A phenylalanine on one of the target's helices is the landmark of this site, with small aliphatic residues around it and a proline-containing loop nearby. The target is a DUF1048 domain-containing protein from Actinomycetes, and the binder is a nanobody. All structures and outcomes here are computational predictions, not experimental measurements.

Target: MPGFLEKIIGDGEQKKRWKQYRARVKGLPAPFRTAADGLERYLLYRAALAKGDVVMSMHEELVTILEGAAAQKAPVRSVLGPDPVQFADALLSKFAAGEWIDHEQQHLLAAIDQAGALERGGAR

Starting nanobody: EVQLVESGGGLVQTGDSLRLSCAASGSTSGIYTMAWFRQAPGKQRELVARVYGEDLTYYADFAKVRFTISRDTAKQTVYLQMSSLRPEDTAVYYCAVSDSSDEYWGQGTQVTVSS

Backbone model:
């Protein structure tokens, strides 16, 4: 995990947010802390190409949800539903997958436009 | 114990919109996550959409574009806004609440979309 974490969150601002997020996780009751640790591992692997700000916002949302549920003494499964992967995918959908993919698609389109321009200019 | 009552179903035409509502009553403390499922004749019940807490949502692929789940947490009511309805959307729509080991269902509301 250290190598992925350093790759994802690398700068001082994101490191501060991560430390604060981890402190919030450690403050959860044990069942929610265990759930948060499992979700964090899955989310870090799934969002490895996302920007650090996006990864941080996603984990901050996660811990906010779990804190609210713990305050209501809701069981973990009543919060995450019967399929915690769907819950994690909802977070990924909200924060990471759509904008990142659209950005990369636009980069690809621009690169191919440039390739075409080089072919026309290369006739000189 | 929690009671779930769906409403808003009916007979509509292809292309119409319809809004379903589901009210939770009884022992509603600890209700965090609510969902809509549907079951067409001869098919298995399938997830349409889920809302976790106030506004974190998950949609089945068929619902992502045409349907919107939302919730009024103060009223413990979940809604399903359906647009551009098609005959294949014909089903009984069920509200559900998750607990520690299972999901609880309402009685369902029939939606019928004619050509």
């Amino acid at each position: 995990m250290p190598g992925f974490l350093e790759k994802i969150i690398g700068d001082g601002e994101q490191k501060k947010r991560w430390k604060q997020y981890r402190a919030r996780v450690k403050g959860l009751p044990a069942p929610f802390r265990t759930a948060a640790d499992g979700l964090e591992r899955y989310l870090l692997y799934r969002a490895a190409l996302a920007k650090g700000d996006v990864v941080m916002s996603m984990h901050e949302e996660l811990v906010t949800i779990l804190e609210g549920a713990a305050a209501q003494k809701a069981p973990v499964r009543s919060v995450l539903g019967p399929d915690p992967v769907q819950f994690a995918d909802a977070l990924l959908s909200k924060f990471a997958a759509g904008e990142w993919i659209d950005h990369e698609q636009q980069h690809l389109l621009a690169a191919i436009d440039q390739a075409g321009a080089l072919e026309r200019g290369g006739a000189r | 114990e929690v009671q779930l009552v769906e409403s808003g179903g009916g007979l509509v035409q292809t292309g119409d919109s319809l809004r379903l509502s589901c009210a939770a009553s009884g022992s509603t403390s600890g209700i965090y996550t609510m969902a809509w499922f549907r079951q067409a004749p001869g098919k298995q019940r399938e997830l349409v959409a889920r809302v976790y807490g106030e506004d974190l949502t998950y949609y089945a692929d068929f619902a992502k574009v045409r349907f919107t789940i939302s919730r009024d947490t103060a009223k413990q009511t979940v809604y399903l806004q359906m647009s551009s309805l098609r005959p294949e959307d014909t089903a009984v729509y069920y509200c559900a609440v998750s607990d520690s080991s299972d999901e609880y269902w309402g009685q369902g509301t029939q939606v019928t979309v004619s050509s």

Numbering is sequential along each chain, without an antibody scheme. Residues named between 61 and 94, including that landmark Phe87, are the target's; all others, and all swaps, are the binder's. The starting design is the first lead.

## Trial 1: S29F+S101L

Neither Ser29 in CDR1 nor Ser101 in CDR3 holds a steady target contact. Replacing both with greasy residues is strongly disfavored by the calculation. Phe29 only brushes Gln72, Leu101 finds no partner, and binder Asp99 loses its backbone hydrogen bond with Ser78. The added bulk seems to disturb the loops, though either swap could be responsible.

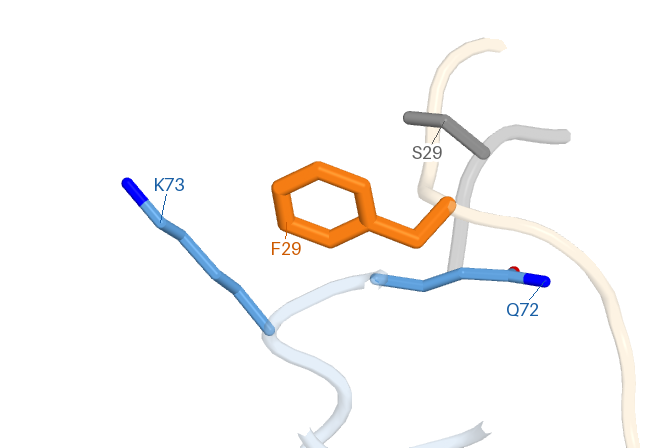
S29F near target Gln72 and Lys73, with the old side chain gray, the new one orange and target residues blue. The close-ups each come from a single predicted structure, whose polar contacts are dashed; only those that persist from model to model count as bonds in the text.

## Trial 2: L56Y

Leu56 in CDR2 rests against the target's Phe87, Ala90, Leu91 and Lys94. With tyrosine there, computed binding drops sharply, and no reliable pose emerges. A long, rigid ring probably cannot fit where leucine does.

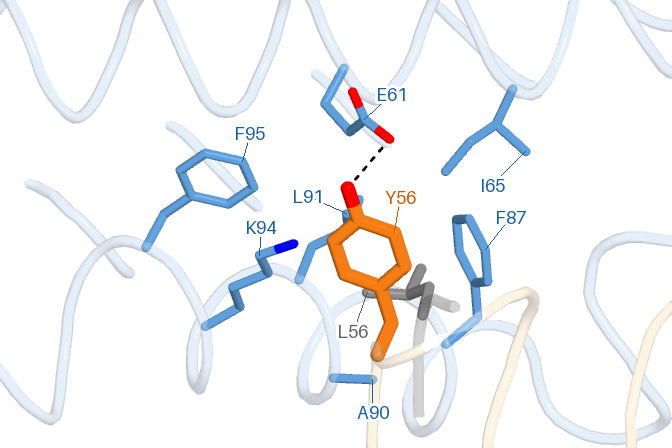
L56Y among target Phe87, Ala90, Leu91 and Lys94.

## Trial 3: Y32F+S100G

Tyr32 in CDR1 covers target Ile65, Ala69 and Val79, while Ser100 in CDR3 leans on Pro75. The calculation favors this pair, which becomes the current lead. Phe32 keeps all three contacts, and Gly100 skims Pro75, Arg77 and Ser78. The backbones of binder residues 29 and 31 gain hydrogen bonds to Gln72, and Arg50 gains one to Gln86, although Asp99 loses its bond. Phenylalanine plausibly suits the nonpolar patch and glycine may relax CDR3, but the credit cannot be divided.

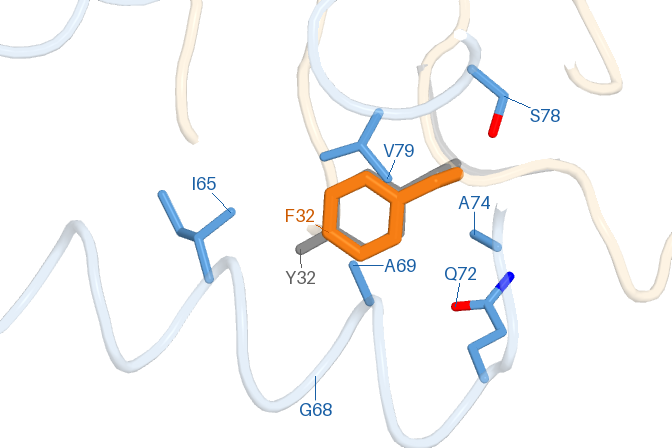
Y32F beside target Ile65, Ala69 and Val79.

## Trial 4: S29F+G30S

In CDR1, the backbone of Ser29 hydrogen-bonds to target Gln72, and that of Gly30 to Ser78. Computed binding goes up, and both swaps are carried forward. Ser30 bonds to the backbone of Gln72, and Phe32 now touches that residue too. Phe29 has no steady contact, so the gain may come from a resettled loop. S29F also appeared in trial 1, so its accompanying swap or the surrounding sequence evidently matters.

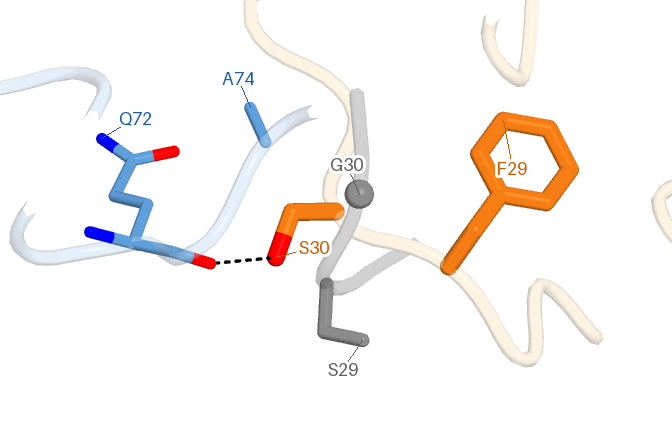
G30S and S29F near target Gln72 and Ala74.

## Trial 5: S98M

Ser98 in CDR3 touches only target Ser78. Methionine is favored by the calculation and joins the current lead. Its long, flexible side chain spans Arg77, Ser78 and Gly81, likely covering surface that serine cannot reach. Binder Phe29 also settles onto Ala74 and Pro75, while Phe32 gives up Ala69 and Gln72.

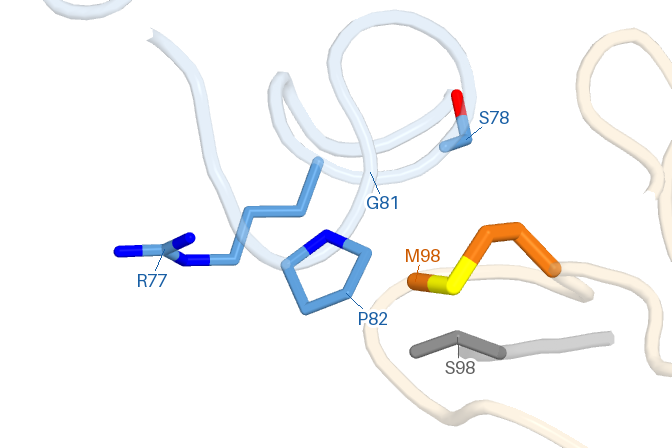
S98M with target Arg77, Ser78, Gly81 and Pro82.

## Trial 6: Y52V+S101M

Tyr52 in CDR2 lies against target Gln86, Phe87 and Ala90 and hydrogen-bonds to the Phe87 backbone; Ser101 grazes Pro75 and Arg77. Computed binding falls steeply, leaving no trustworthy pose. Valine has neither the ring nor the hydroxyl, which makes it the likelier cause, though Met101 may contribute.

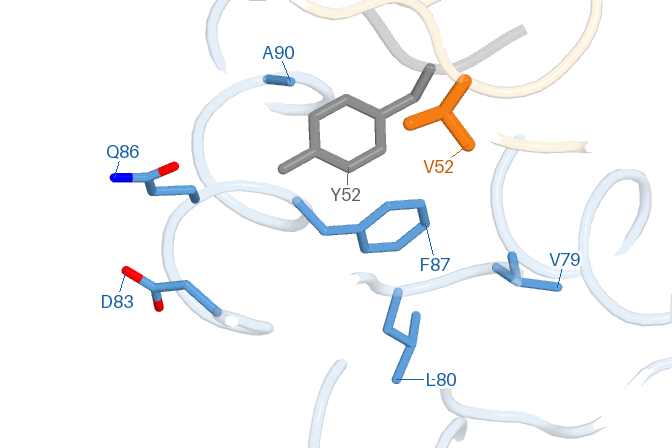
Y52V facing target Gln86, Phe87 and Ala90.

## Trial 7: T57A+E103D

Thr57 in CDR2 just reaches target Ala90, and Glu103 in CDR3 just reaches Pro82. Shortening both is disfavored by the calculation. Ala57 keeps its faint contact and Asp103 has none. In CDR1, Phe29 leaves Ala74 and Pro75, and Ser30 loses its backbone bond to Gln72, which hints at an indirect shift in the pose.

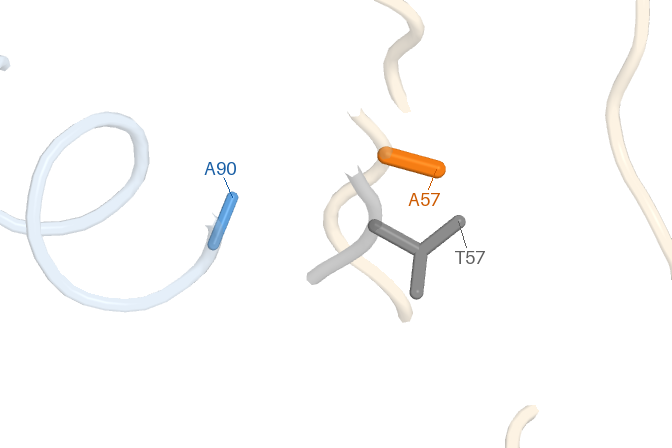
T57A next to target Ala90.

## Trial 8: T33R+G100F

Thr33 in CDR1 hydrogen-bonds to the backbone of target Ser78 and Val79, and Gly100 now pairs backbone to backbone with Ser78. The calculation strongly disfavors the swaps and cannot place the binder with confidence. Both original residues sit close to the target's main chain, so either large replacement could crowd it.

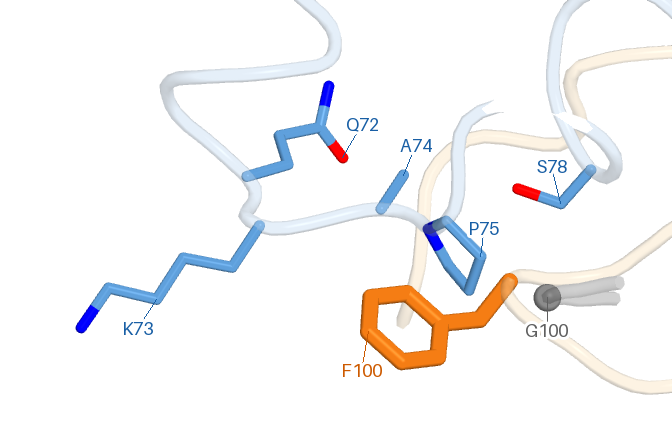
G100F near target Ala74, Pro75 and Ser78.

## Trial 9: D55T

Asp55 in CDR2 forms a salt bridge with target Lys94 but also sits near the like charge of Glu61. Threonine leaves computed binding about level, so the current lead stays. Thr55 hydrogen-bonds to Lys94, and losing an attraction together with a repulsion may roughly cancel out.

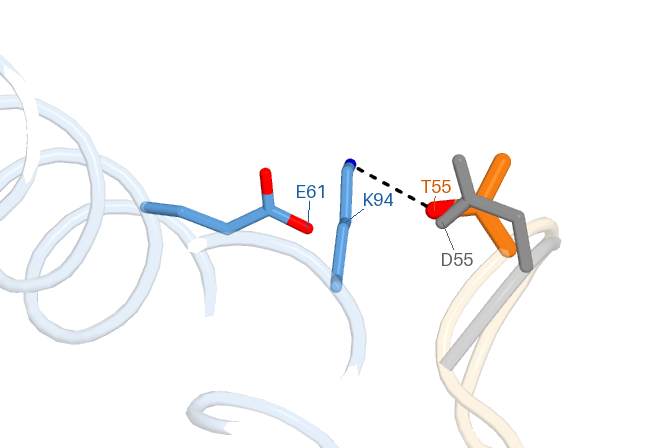
D55T with target Glu61 and Lys94.

## Trial 10: L56I

In the current lead, Leu56 contacts target Ala90, Leu91 and Lys94. The calculation is essentially indifferent to isoleucine, and leucine is retained. Ile56 holds Ala90 and Leu91 but not Lys94. Set beside trial 2, this suggests room for a medium aliphatic side chain with either branching pattern.

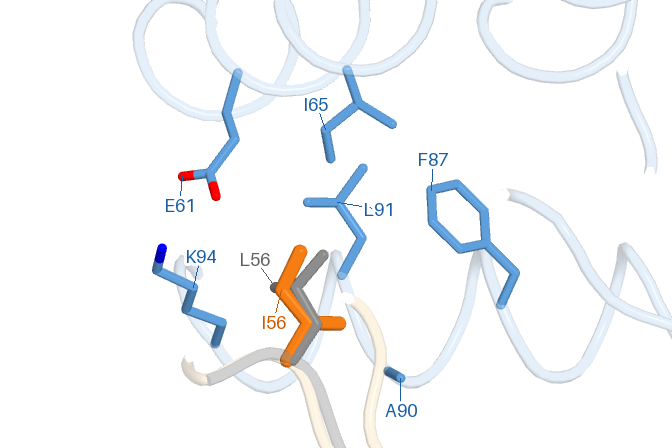
L56I among target Phe87, Ala90, Leu91 and Lys94.

## Trial 11: Y52L

This time the only change is at Tyr52, with its contacts to target Gln86, Phe87 and Ala90 and its bond to the Phe87 backbone. Computed binding goes far down, and the pose becomes uncertain. Hydrophobicity alone is apparently insufficient: the ring, the hydroxyl or both seem necessary.

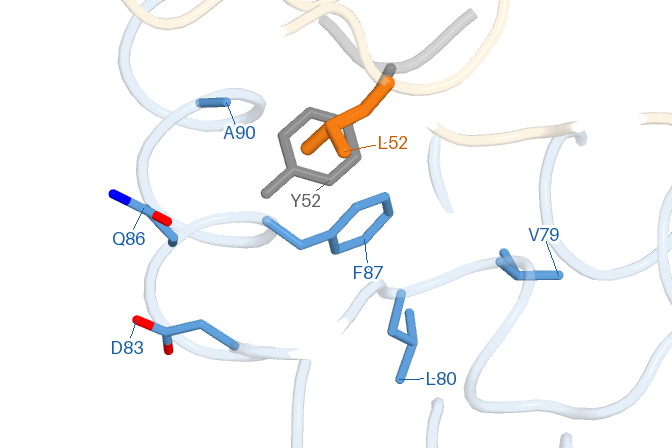
Y52L facing target Gln86, Phe87 and Ala90.

## Trial 12: F29Y+Y52Q

Phe29 lies on target Ala74 and Pro75, while Tyr52 sits at Phe87. The pair is heavily disfavored by the calculation, with no dependable pose. Glutamine can hydrogen-bond but lacks tyrosine's flat face and reach. That could account for the whole result, so little can be said of Tyr29.

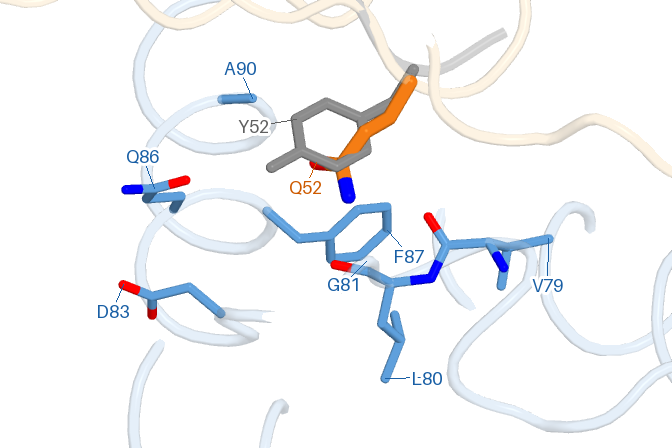
Y52Q laid onto the earlier design's pose, near target Gln86, Phe87 and Ala90.

## Trial 13: F32N

Phe32 covers the target's Ile65 and Val79. With asparagine, computed binding goes down. Asn32 leaves both and merely brushes Ser78, and binder Gly100 loses its backbone bond to that serine. A small polar amide is probably a poor cover for this hydrophobic patch.

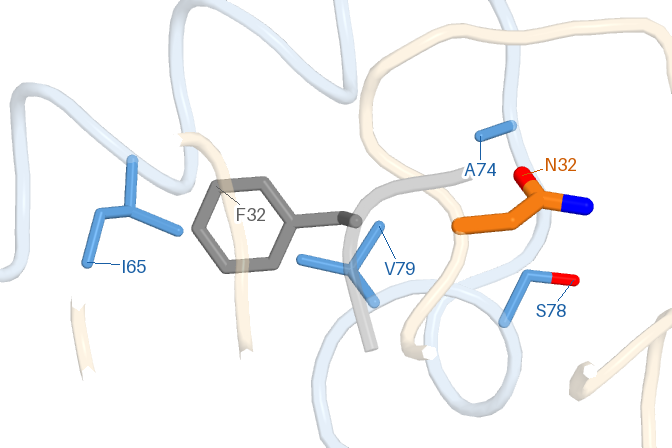
F32N near target Ile65, Ser78 and Val79.

## Trial 14: T33S+G100V

Thr33 bonds to the backbone of target Ser78 and Val79, and Gly100 to that of Ser78. The result is a large fall in computed binding. Ser33 preserves its hydrogen bonds, whereas Val100 trades the Ser78 bond for contact with Pro75, and Phe29 slips off Ala74 and Pro75. Branched valine may restrict the loop, though threonine's missing methyl could also matter.

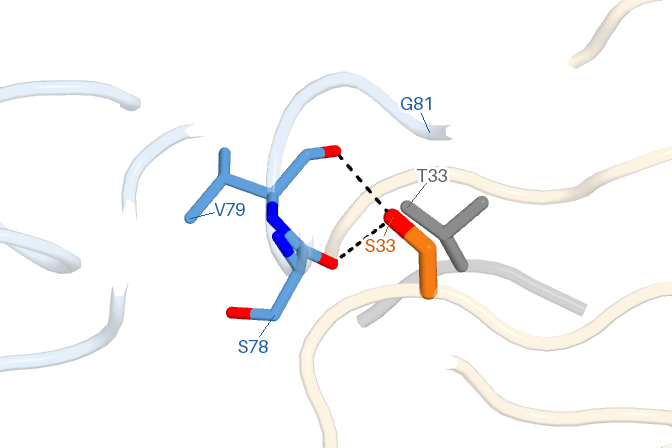
T33S with target Ser78, Val79 and Gly81.

## Trial 15: Y52S+E103F

Tyr52 is seated against target Gln86, Phe87 and Ala90, and Glu103 lightly touches Pro82. The calculation strongly disfavors the combination and settles on no convincing pose. Serine's hydroxyl is likely too close to its own backbone to stand in for tyrosine's; the effect of Phe103 cannot be separated.

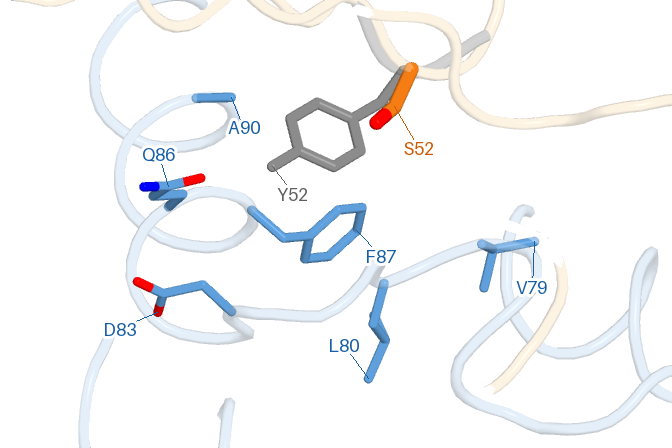
Y52S laid onto the earlier design's pose, near target Gln86, Phe87 and Ala90.

## Trial 16: F32L+Y58F

Phe32 touches target Ile65 and Val79, and Tyr58 in CDR2 touches Gln86 and Asp89. Computed binding goes down by a wide margin. Leu32 moves to Ser78, Phe58 keeps only Gln86, and the hydrogen bonds from binder Arg50 and Gly100 disappear. Leucine may be too short for the patch, and Tyr58's hydroxyl may suit its polar neighbors, but neither is tested alone.

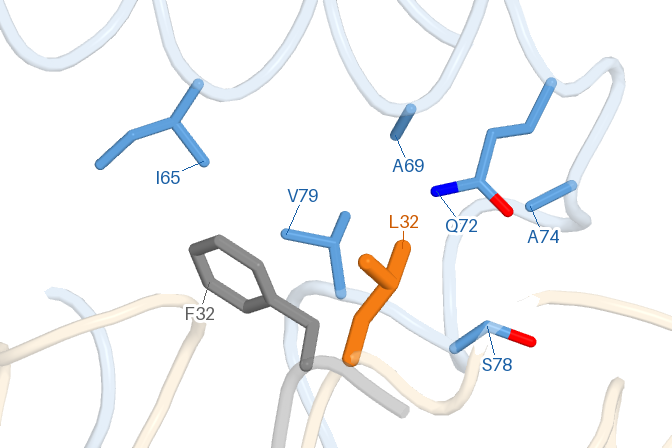
F32L near target Ile65, Ser78 and Val79.

## Trial 17: S101Y+E103I

Ser101 grazes target Pro75 and Arg77, and Glu103 grazes Pro82. These CDR3 swaps are sharply disfavored by the calculation. Tyr101 gains contact with Pro75, but Ile103 has no steady partner and Gly100 loses its bond to Ser78. The loop may be pulled out of register.

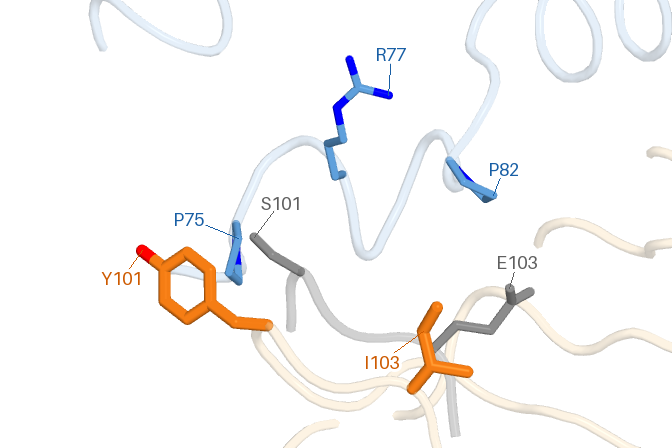
S101Y and E103I with target Pro75, Arg77 and Pro82.

## Trial 18: S101Q

Ser101, at the fringe of target Pro75 and Arg77, now changes alone. Computed binding hardly moves, and the current lead stands. Gln101 rests on Pro75 to no evident benefit, suggesting that this edge position accepts a longer polar side chain.

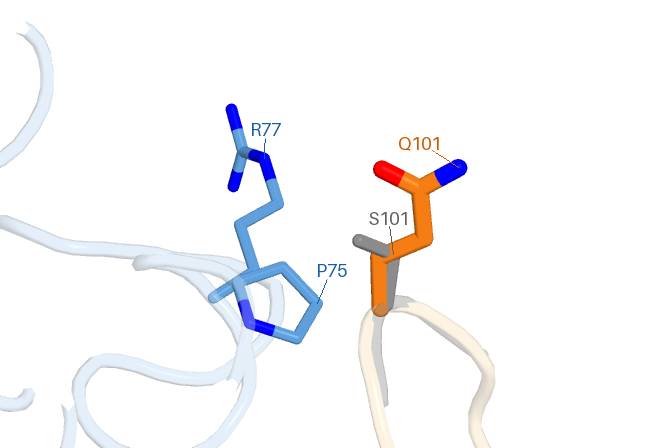
S101Q near target Pro75 and Arg77.

## What the predictions favor

The best design is the lead from trial 5, carrying S29F+G30S+Y32F+S98M+S100G. Its computed binding is far above the start's, and its interface is confidently predicted.

Final nanobody: EVQLVESGGGLVQTGDSLRLSCAASGSTFSIFTMAWFRQAPGKQRELVARVYGEDLTYYADFAKVRFTISRDTAKQTVYLQMSSLRPEDTAVYYCAVMDGSDEYWGQGTQVTVSS

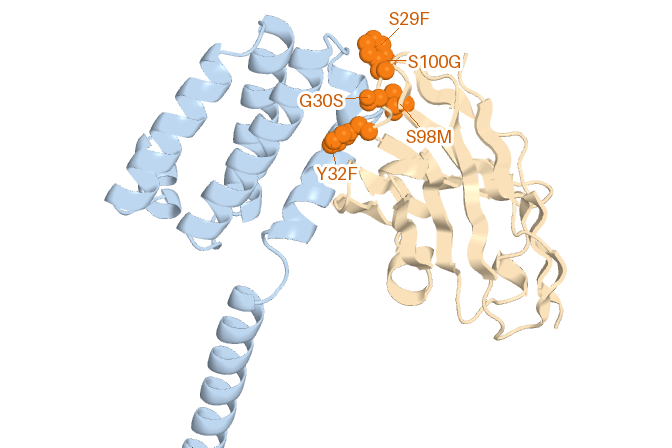
The whole final complex, with the target pale blue, the binder pale orange and side chains that differ from the start as orange spheres.

On the target's helix around Phe87, the predictions favor tyrosine at binder position 52, which supplies both packing and a hydrogen bond; every replacement tried loses the pose. Position 56 takes leucine or isoleucine against Ala90 and Leu91, and 55 takes aspartate or threonine toward Lys94. Arg50 and Tyr58 engage Gln86, though neither is varied alone.

Along the target's stretch from Gln72 to Gly81, they favor Phe32 over Ile65 and Val79, methionine at 98, and small residues that bond to the main chain, Thr33 and Gly100. Phe29 and Ser30, favored as a pair, meet Ala74, Pro75 and Gln72.

The swaps to avoid, by these predictions, are tyrosine at 56 and loss of the ring at 52 or 32. Bulk at 33 or 100, hydrophobic residues at 101 and replacements for Glu103 also look risky, although that evidence comes entirely from paired swaps.